Designing a minibinder against a Spirochaetia flavodoxin-like protein

The target is a flavodoxin-like domain-containing protein from Spirochaetia.

Target sequence: MAKTLIIYATKYGTTETCATLLQKHLQDGAVLQNLAQQSKADLDAYDTVVLGGAVYAGRANGRLRRFCSANEQALLSKRLGLFLCMMEEGDGAVKQLEQNYSQALREKALVMDYFGGEFLFSKMGWLARKIIKMMSKGDEDVHNIREDAIKAFAEVLNR

Starting minibinder: MTREERHQRVREIFLRAAERAVQALHREFGLSDEELANVRIEVEDEANFLIALTQFLLDRRHQ

Structure prediction before any mutation:
Amino acid sequence: MAKTLIIYATKYGTTETCATLLQKHLQDGAVLQNLAQQSKADLDAYDTVVLGGAVYAGRANGRLRRFCSANEQALLSKRLGLFLCMMEEGDGAVKQLEQNYSQALREKALVMDYFGGEFLFSKMGWLARKIIKMMSKGDEDVHNIREDAIKAFAEVLNR
Amino acid sequence: MTREERHQRVREIFLRAAERAVQALHREFGLSDEELANVRIEVEDEANFLIALTQFLLDRRHQ
Repeated sequence: MAKTLIIYATKYGTTETCATLLQKHLQDGAVLQNLAQQSKADLDAYDTVVLGGAVYAGRANGRLRRFCSANEQALLSKRLGLFLCMMEEGDGAVKQLEQNYSQALREKALVMDYFGGEFLFSKMGWLARKIIKMMSKGDEDVHNIREDAIKAFAEVLNR
Repeated sequence: MTREERHQRVREIFLRAAERAVQALHREFGLSDEELANVRIEVEDEANFLIALTQFLLDRRHQ
């Protein structure tokens, strides 16, 4: 039986990709839950909970923020992992993590990290693609997922 | 215009438009509190994505 629930919000699939990679490295198995498909979780069924989302313009997905706010008390009783996907790196990425998870969740978490990000122009809607074409020298997807960070994150949870 | 000023200006443009859209939808269709909260989340998430994309592309133009 899986011991971990990975709860995530994703707009264009990058966070789902990261959650799937994390799942692959968790020794006791994990179930993935996309908040767009199922907004409520049976947290009592799991010992470990991982929360993930993406940051745009300094804000994590609204679905993730709403879930964390509504379930903070229950989440504080779990082994927690926290991640965010973003294009920003370094100290800026650390600030994004700190600004988008409550202090209580961050203090409880066994591990918290950023997994990098993508701009998947091929999956964007009509308006975004038109803006890209007008402003950009190219429209090739940008891939910047931090796979080694995902592996290290899983190693902490596997202890 | 500094990078920070440019980024803040982009944010202001999109967040103002997003709030106007949310309020217009509420006014037009009389949304319940729950419906309004859900619409706001979706509209704001889209605005935040467009802000991030526009900031990224403007930063690339400055390279």

All structures and binding effects described here were computed, and none was measured in an experiment.

1. The substitution L57V, in the binder's second helix, left predicted binding about the same. Leucine lay against the target's I132 and M135, and the shorter valine kept both while also touching S136. Elsewhere, the binder's R60 lost its hydrogen bond to S136. This greasy patch seemed able to accept a smaller hydrophobic side chain, and the starting design remained the template.

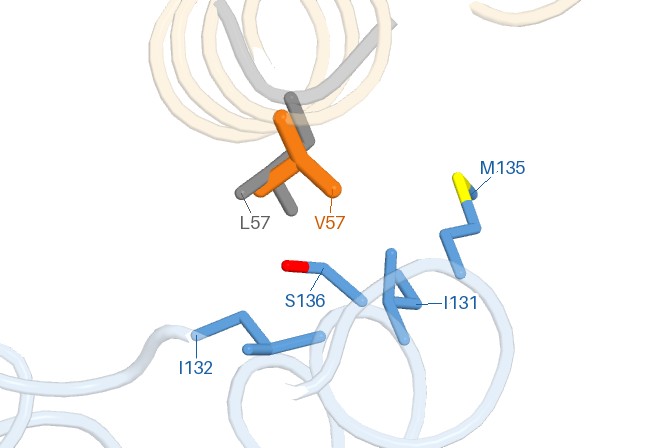
L57V beside target I131, I132, M135 and S136, with the old side chain in gray, the new one in orange and target residues in blue. Only one of the repeated predictions is pictured each time, with dashes for its possible hydrogen bonds; only those that persist from model to model count as bonds in the text.

2. With L53I, the modelled interaction hardly changed. Leucine nestled among the target's F119, F121, M124, A128 and I132, whereas isoleucine, which branches closer to the backbone, reached only F119 and M124. The binder's F49 also lost target K11 and its R60 lost S136, while its F14 picked up I131. Staying hydrophobic here may have mattered more than reaching every neighbour. The template kept leucine.

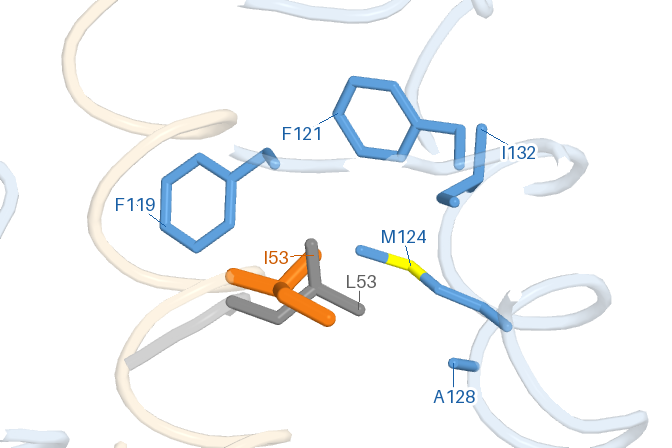
L53I with target F119, F121, M124, A128 and I132.

3. N48Y made predicted binding stronger. Asparagine, midway along the second helix, already touched the target's Y56 and A57, and tyrosine extended that contact to R59. The binder's E44 also formed a salt bridge with R59, although the bond from R60 to target S136 disappeared again. The broad ring probably covered this loop better and may have helped position the arginine for its new partner. This design became the template.

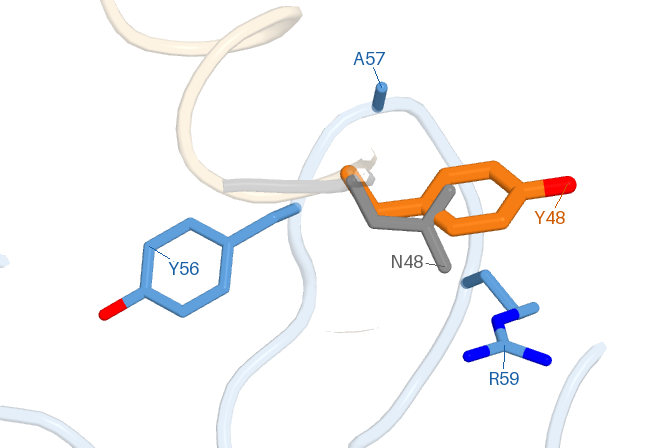
N48Y with target Y56, A57 and R59.

4. The modelled interaction got weaker with F49E. Phenylalanine rested on the target's Y12, Y56, F119 and M124. Glutamate gained a salt bridge to K11 and a hydrogen bond to Y12, but no longer reached F119 or M124, and the binder's L53 lost those same partners. The new polar bonds, and an added contact between binder F56 and target F121, apparently could not pay for putting a charge in a largely nonpolar site. The substitution was dropped.

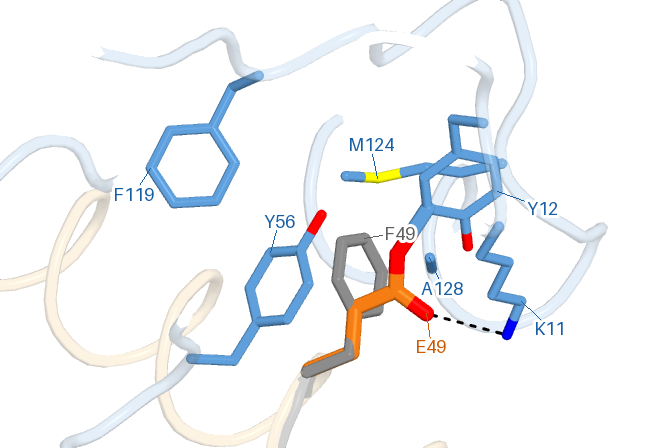
F49E with target K11, Y12, Y56, F119, M124 and A128.

5. A37G, I41M and A52G were made together, and the result was superior by the score. Like the isoleucine before it, methionine lay on the target's G62 and R66, but it also reached R63. G37 grazed R66, where alanine had made no lasting contact, and G52 traded alanine's packing on target Y56 for light contact with A57 and F119. A longer, flexible side chain and the removal of methyl groups may have let the helix settle differently, though no single substitution could be credited. All three entered the template.

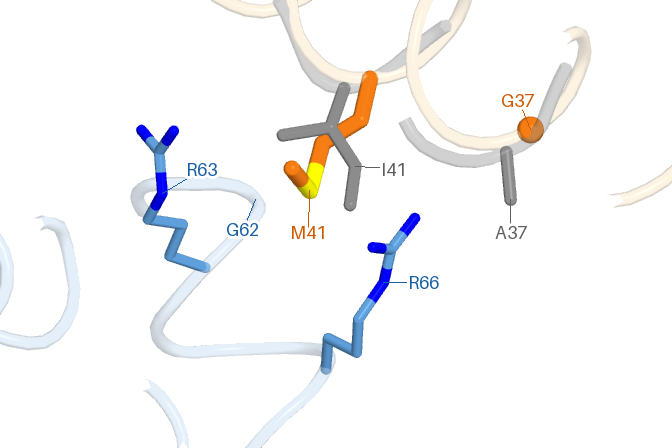
I41M and A37G with target G62, R63 and R66.

6. Combining Y48F, L53K and F56Y made predicted binding much weaker. F48 preserved the tyrosine's contacts with the target's Y56, A57 and R59. Lysine at 53 kept only F119 and M124, and the binder's new tyrosine at 56 held F119 but lost V142. Isoleucine at 53 had shed the same contacts harmlessly, so lysine's charge in hydrophobic surroundings was a likelier culprit than its reach. The other substitutions could also have contributed, and none was kept.

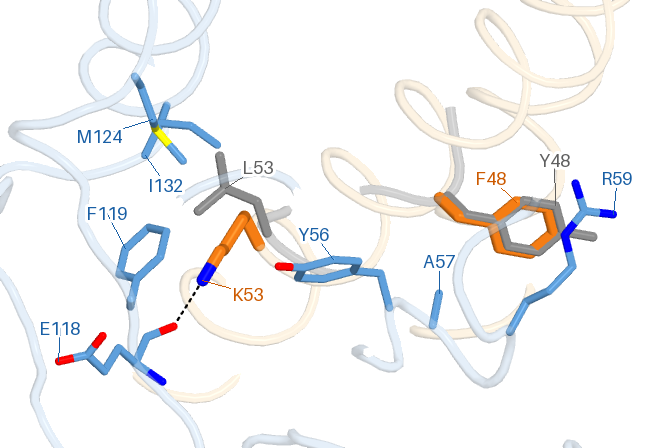
L53K and Y48F with target Y56, A57, R59, E118, F119, M124 and I132.

7. The set E44Q, L57I and R61N was inferior to the template by the score. Glutamine reduced the salt bridge with the target's R59 to a neutral hydrogen bond. Isoleucine retained leucine's contacts with I132 and M135, and asparagine hydrogen-bonded to the backbone of M135, which arginine had only brushed. Losing the charge pair was a plausible cause, but this trial could not separate it from the other changes. The template stayed as it was.

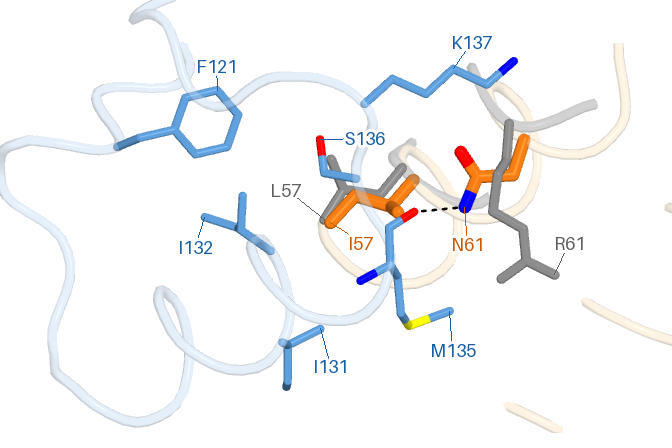
L57I and R61N with target F121, I131, I132, M135, S136 and K137.

8. L58D, near the end of the second helix, made the modelled interaction stronger. Leucine had leaned on the target's M135, while aspartate scarcely met it, and the neighbouring binder residue L57 gained a contact with I131. Easing away from M135 may have let L57 sit better, with the charged aspartate comfortable at the edge of the interface, but the contacts offered only a partial explanation. D58 was carried forward.

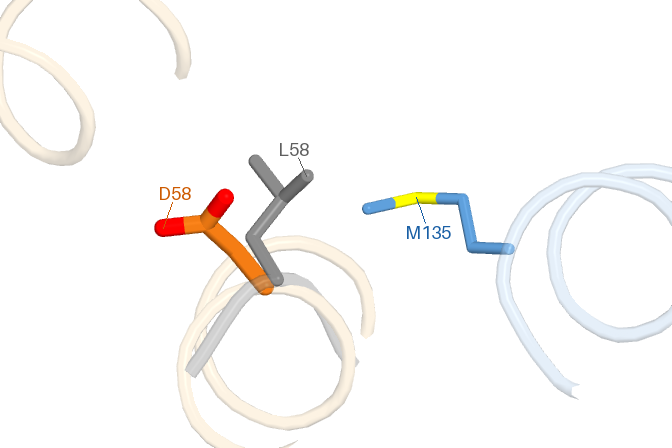
L58D beside target M135.

9. At the same position, D58T gave weaker predicted binding. Threonine restored packing against the target's M135, while further up the helix the binder's D45 lost contact with target N61. Both leucine and threonine had now pressed on M135 and fared worse than aspartate, suggesting that close packing from here was unhelpful or that the negative charge was useful. Aspartate stayed in the template.

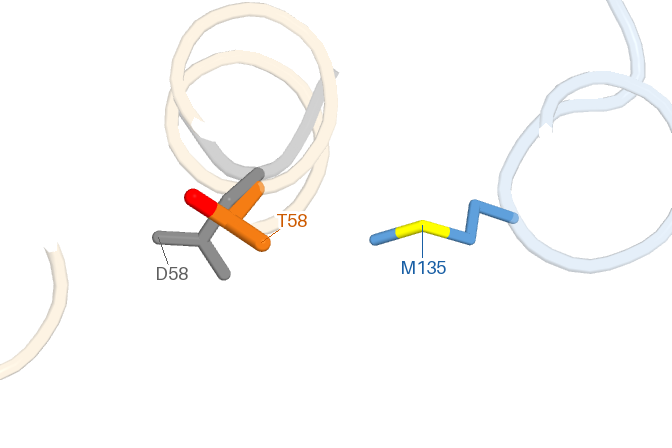
D58T beside target M135.

10. With L50M, L53H and F56L together, the modelled interaction got far weaker. Methionine lost the hold that L50 had on the target's A128. Histidine kept F119 and M124 but gave up A128 and I132, and leucine at 56 retained F119 while losing M87 and V142. The binder's L57 also came away from I131. A more polar residue at 53 and a smaller one at 56 probably undermined the hydrophobic centre of the interface, although the blame could not be divided. All three were discarded.

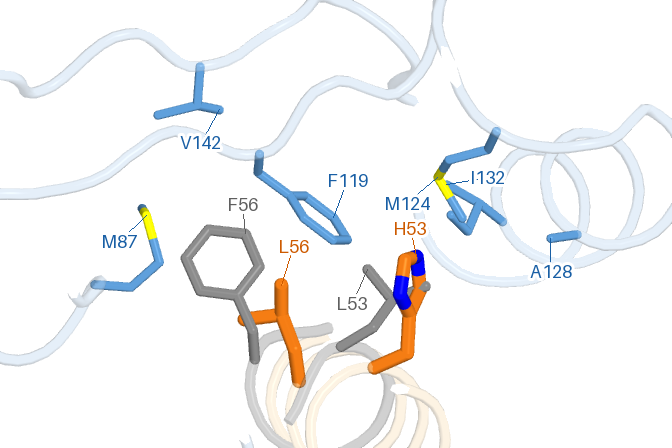
L53H and F56L with target M87, F119, M124, A128, I132 and V142.

11. V10T, in the binder's first helix, made no real difference to predicted binding. Neither valine nor threonine was in steady contact with the target. The two have nearly the same shape, and exchanging a methyl group for a hydroxyl away from the interface appeared to be tolerated. The template was unchanged.

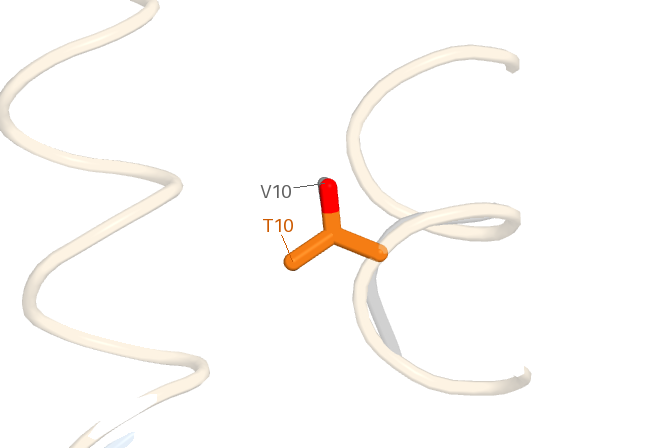
V10T, with no target residue near enough to be drawn.

12. Predicted binding was weaker after F49Y. Tyrosine touched the same target residues as phenylalanine, namely K11, Y12, Y56, F119 and M124, but the binder's L57 lost I131. The extra hydroxyl may have been awkward to bury, or may have nudged the helix. Taken with the glutamate result, this suggested that position 49 preferred a wholly nonpolar side chain, and phenylalanine was retained.

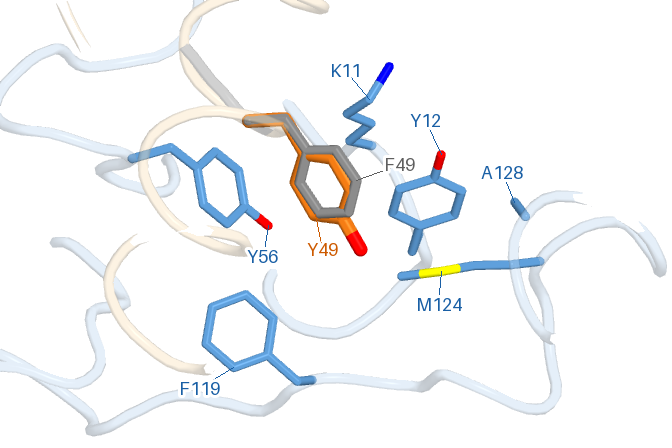
F49Y with target K11, Y12, Y56, F119, M124 and A128.

13. G37A restored the starting residue and came out level with the template by the score. Glycine and alanine each made a hydrogen bond to the target's R66 through the binder's backbone, a bond that needs no particular side chain. Glycine alone was therefore unlikely to explain the gain in trial 5, though it remained in the template.

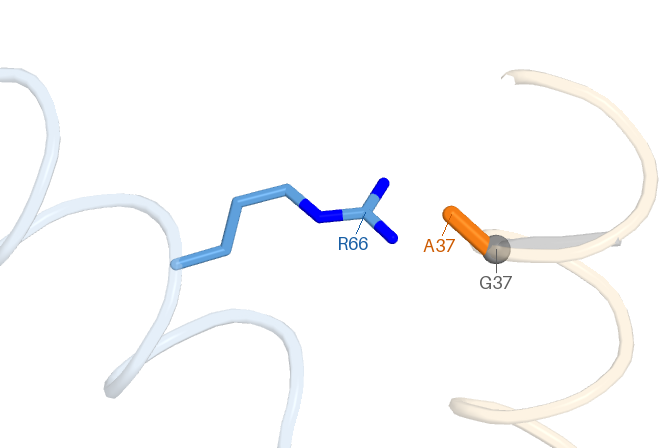
G37A beside target R66.

14. L25R, in the first helix, produced stronger predicted binding. Neither leucine nor arginine had a lasting contact with the target, yet the binder's F14 now packed against target I131 and its L50 against L127. The substitution may have altered how the binder's helices sat together, but direct contacts did not explain the result. This design became the template.

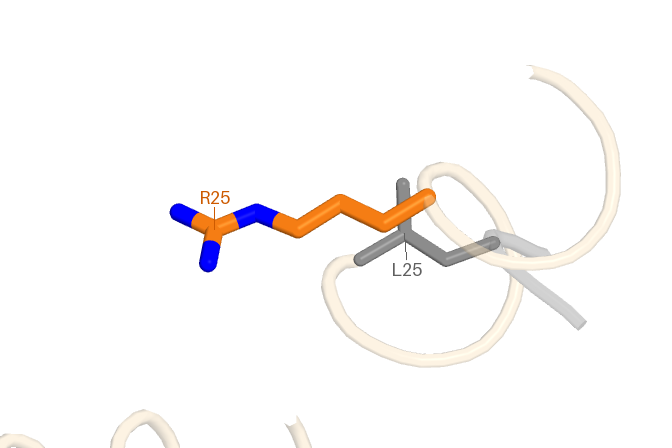
L25R, with no target residue close enough to be shown.

15. G37A, M41I and G52A together left the modelled interaction essentially unchanged. Position 37 still only skimmed the target's R66, isoleucine kept G62 and R66 but lost R63, and alanine at 52 packed against Y56 and A57. This undid all of trial 5 at no clear cost, so the earlier benefit may have depended on the rest of the sequence or been less robust than it looked. The template kept both glycines and the methionine.

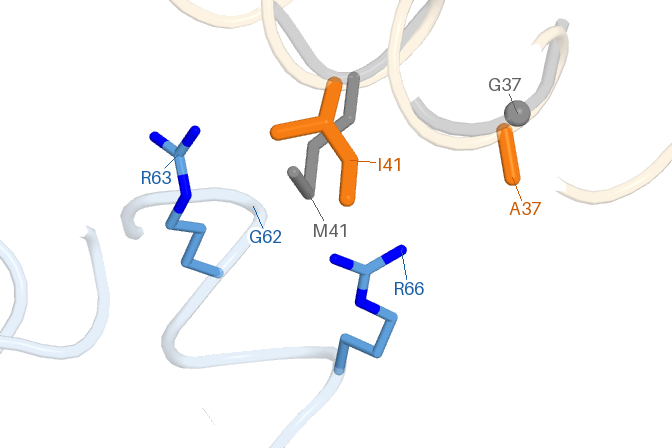
M41I and G37A with target G62, R63 and R66.

16. R61K, close to the binder's C-terminus, had little effect on predicted binding. Arginine lay against the target's M135 in this template, whereas lysine, with the same positive charge, made only glancing contact. That packing seemed to contribute little, and lysine was not adopted.

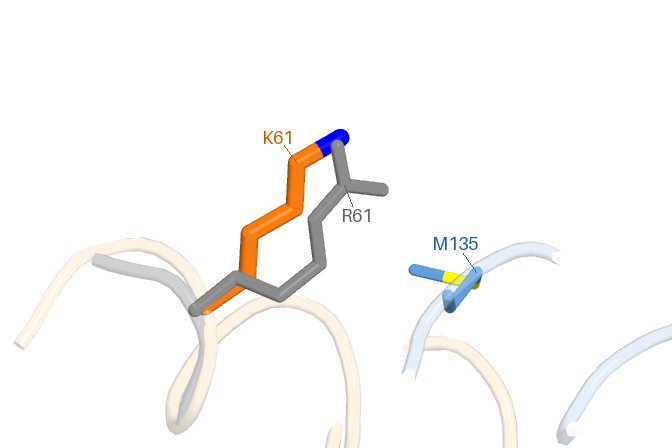
R61K beside target M135.

17. After E42T, the modelled interaction was about as strong as before. Glutamate had formed a salt bridge with the target's R63, and the short, neutral threonine found no steady partner. Salt bridges exposed to water often add little, because both charges are already well solvated, and that may have applied here. The template kept E42.

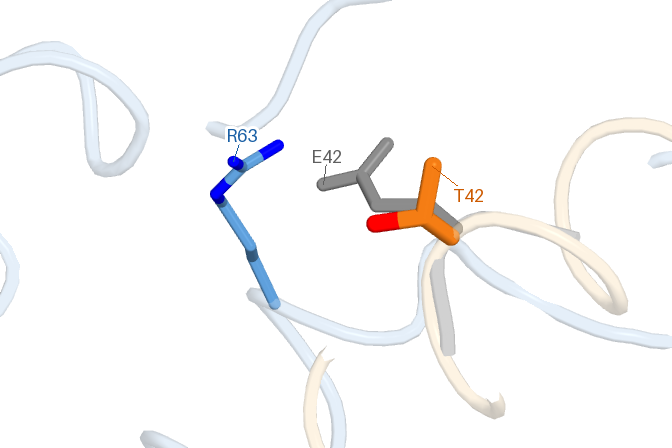
E42T beside target R63.

18. R61L was neither superior nor inferior by the score. Leucine packed against the target's M135 as arginine had. With arginine, lysine and leucine all performing alike, this position appeared to need no positive charge, and the template again stood.

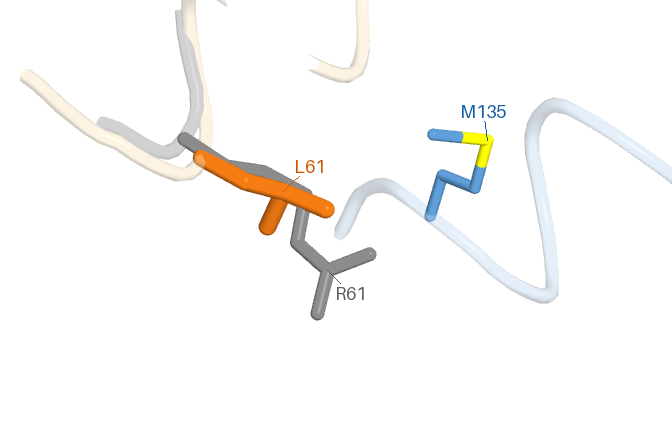
R61L beside target M135.

The best design overall was the template from trial 14, carrying L25R, A37G, I41M, N48Y, A52G and L58D. Its predicted binding was far stronger than that of the starting design, and its interface was modelled with confidence.

Final minibinder: MTREERHQRVREIFLRAAERAVQARHREFGLSDEELGNVRMEVEDEAYFLIGLTQFLDDRRHQ

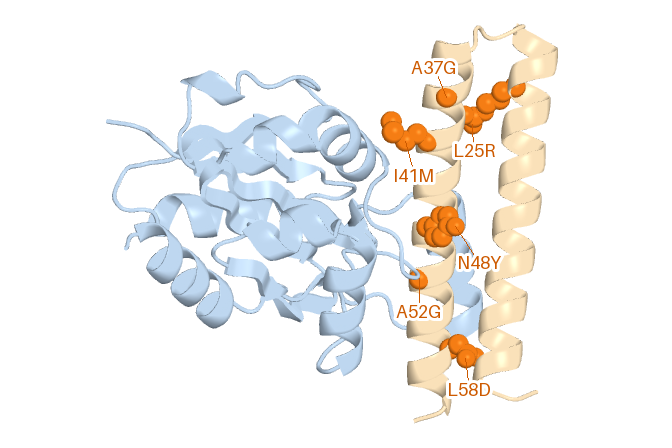
The whole final complex, with the target in pale blue, the binder in pale orange and side chains that differ from the start as orange spheres.

For this target, the predictions favored a helix with a hydrophobic face built on binder F49, L50, L53, F56 and L57, covering target Y12, Y56, F119, M124, A128, I132 and their neighbours. Position 49 did best with phenylalanine, with both glutamate and tyrosine modelled as weaker. Position 53 accepted leucine or isoleucine, and 57 accepted leucine or valine. The large predicted losses came from pairing a charged or polar residue at 53 with replacement of F56, among other changes, so such combinations are the main thing to avoid.

Beside that face, the predictions favored tyrosine over asparagine at binder position 48, lying across target Y56, A57 and R59, with E44 as a plausibly useful charge partner for R59. At 58 they preferred aspartate to leucine or threonine, and at 25 arginine to leucine, for reasons the contacts left unclear. Binder positions 10, 37, 42 and 61 tolerated the single substitutions tried, and the case for M41 and G52 remained uncertain. Above all, the predictions favored keeping the centre nonpolar, with an aromatic ring on the adjoining loop and charges around the rim.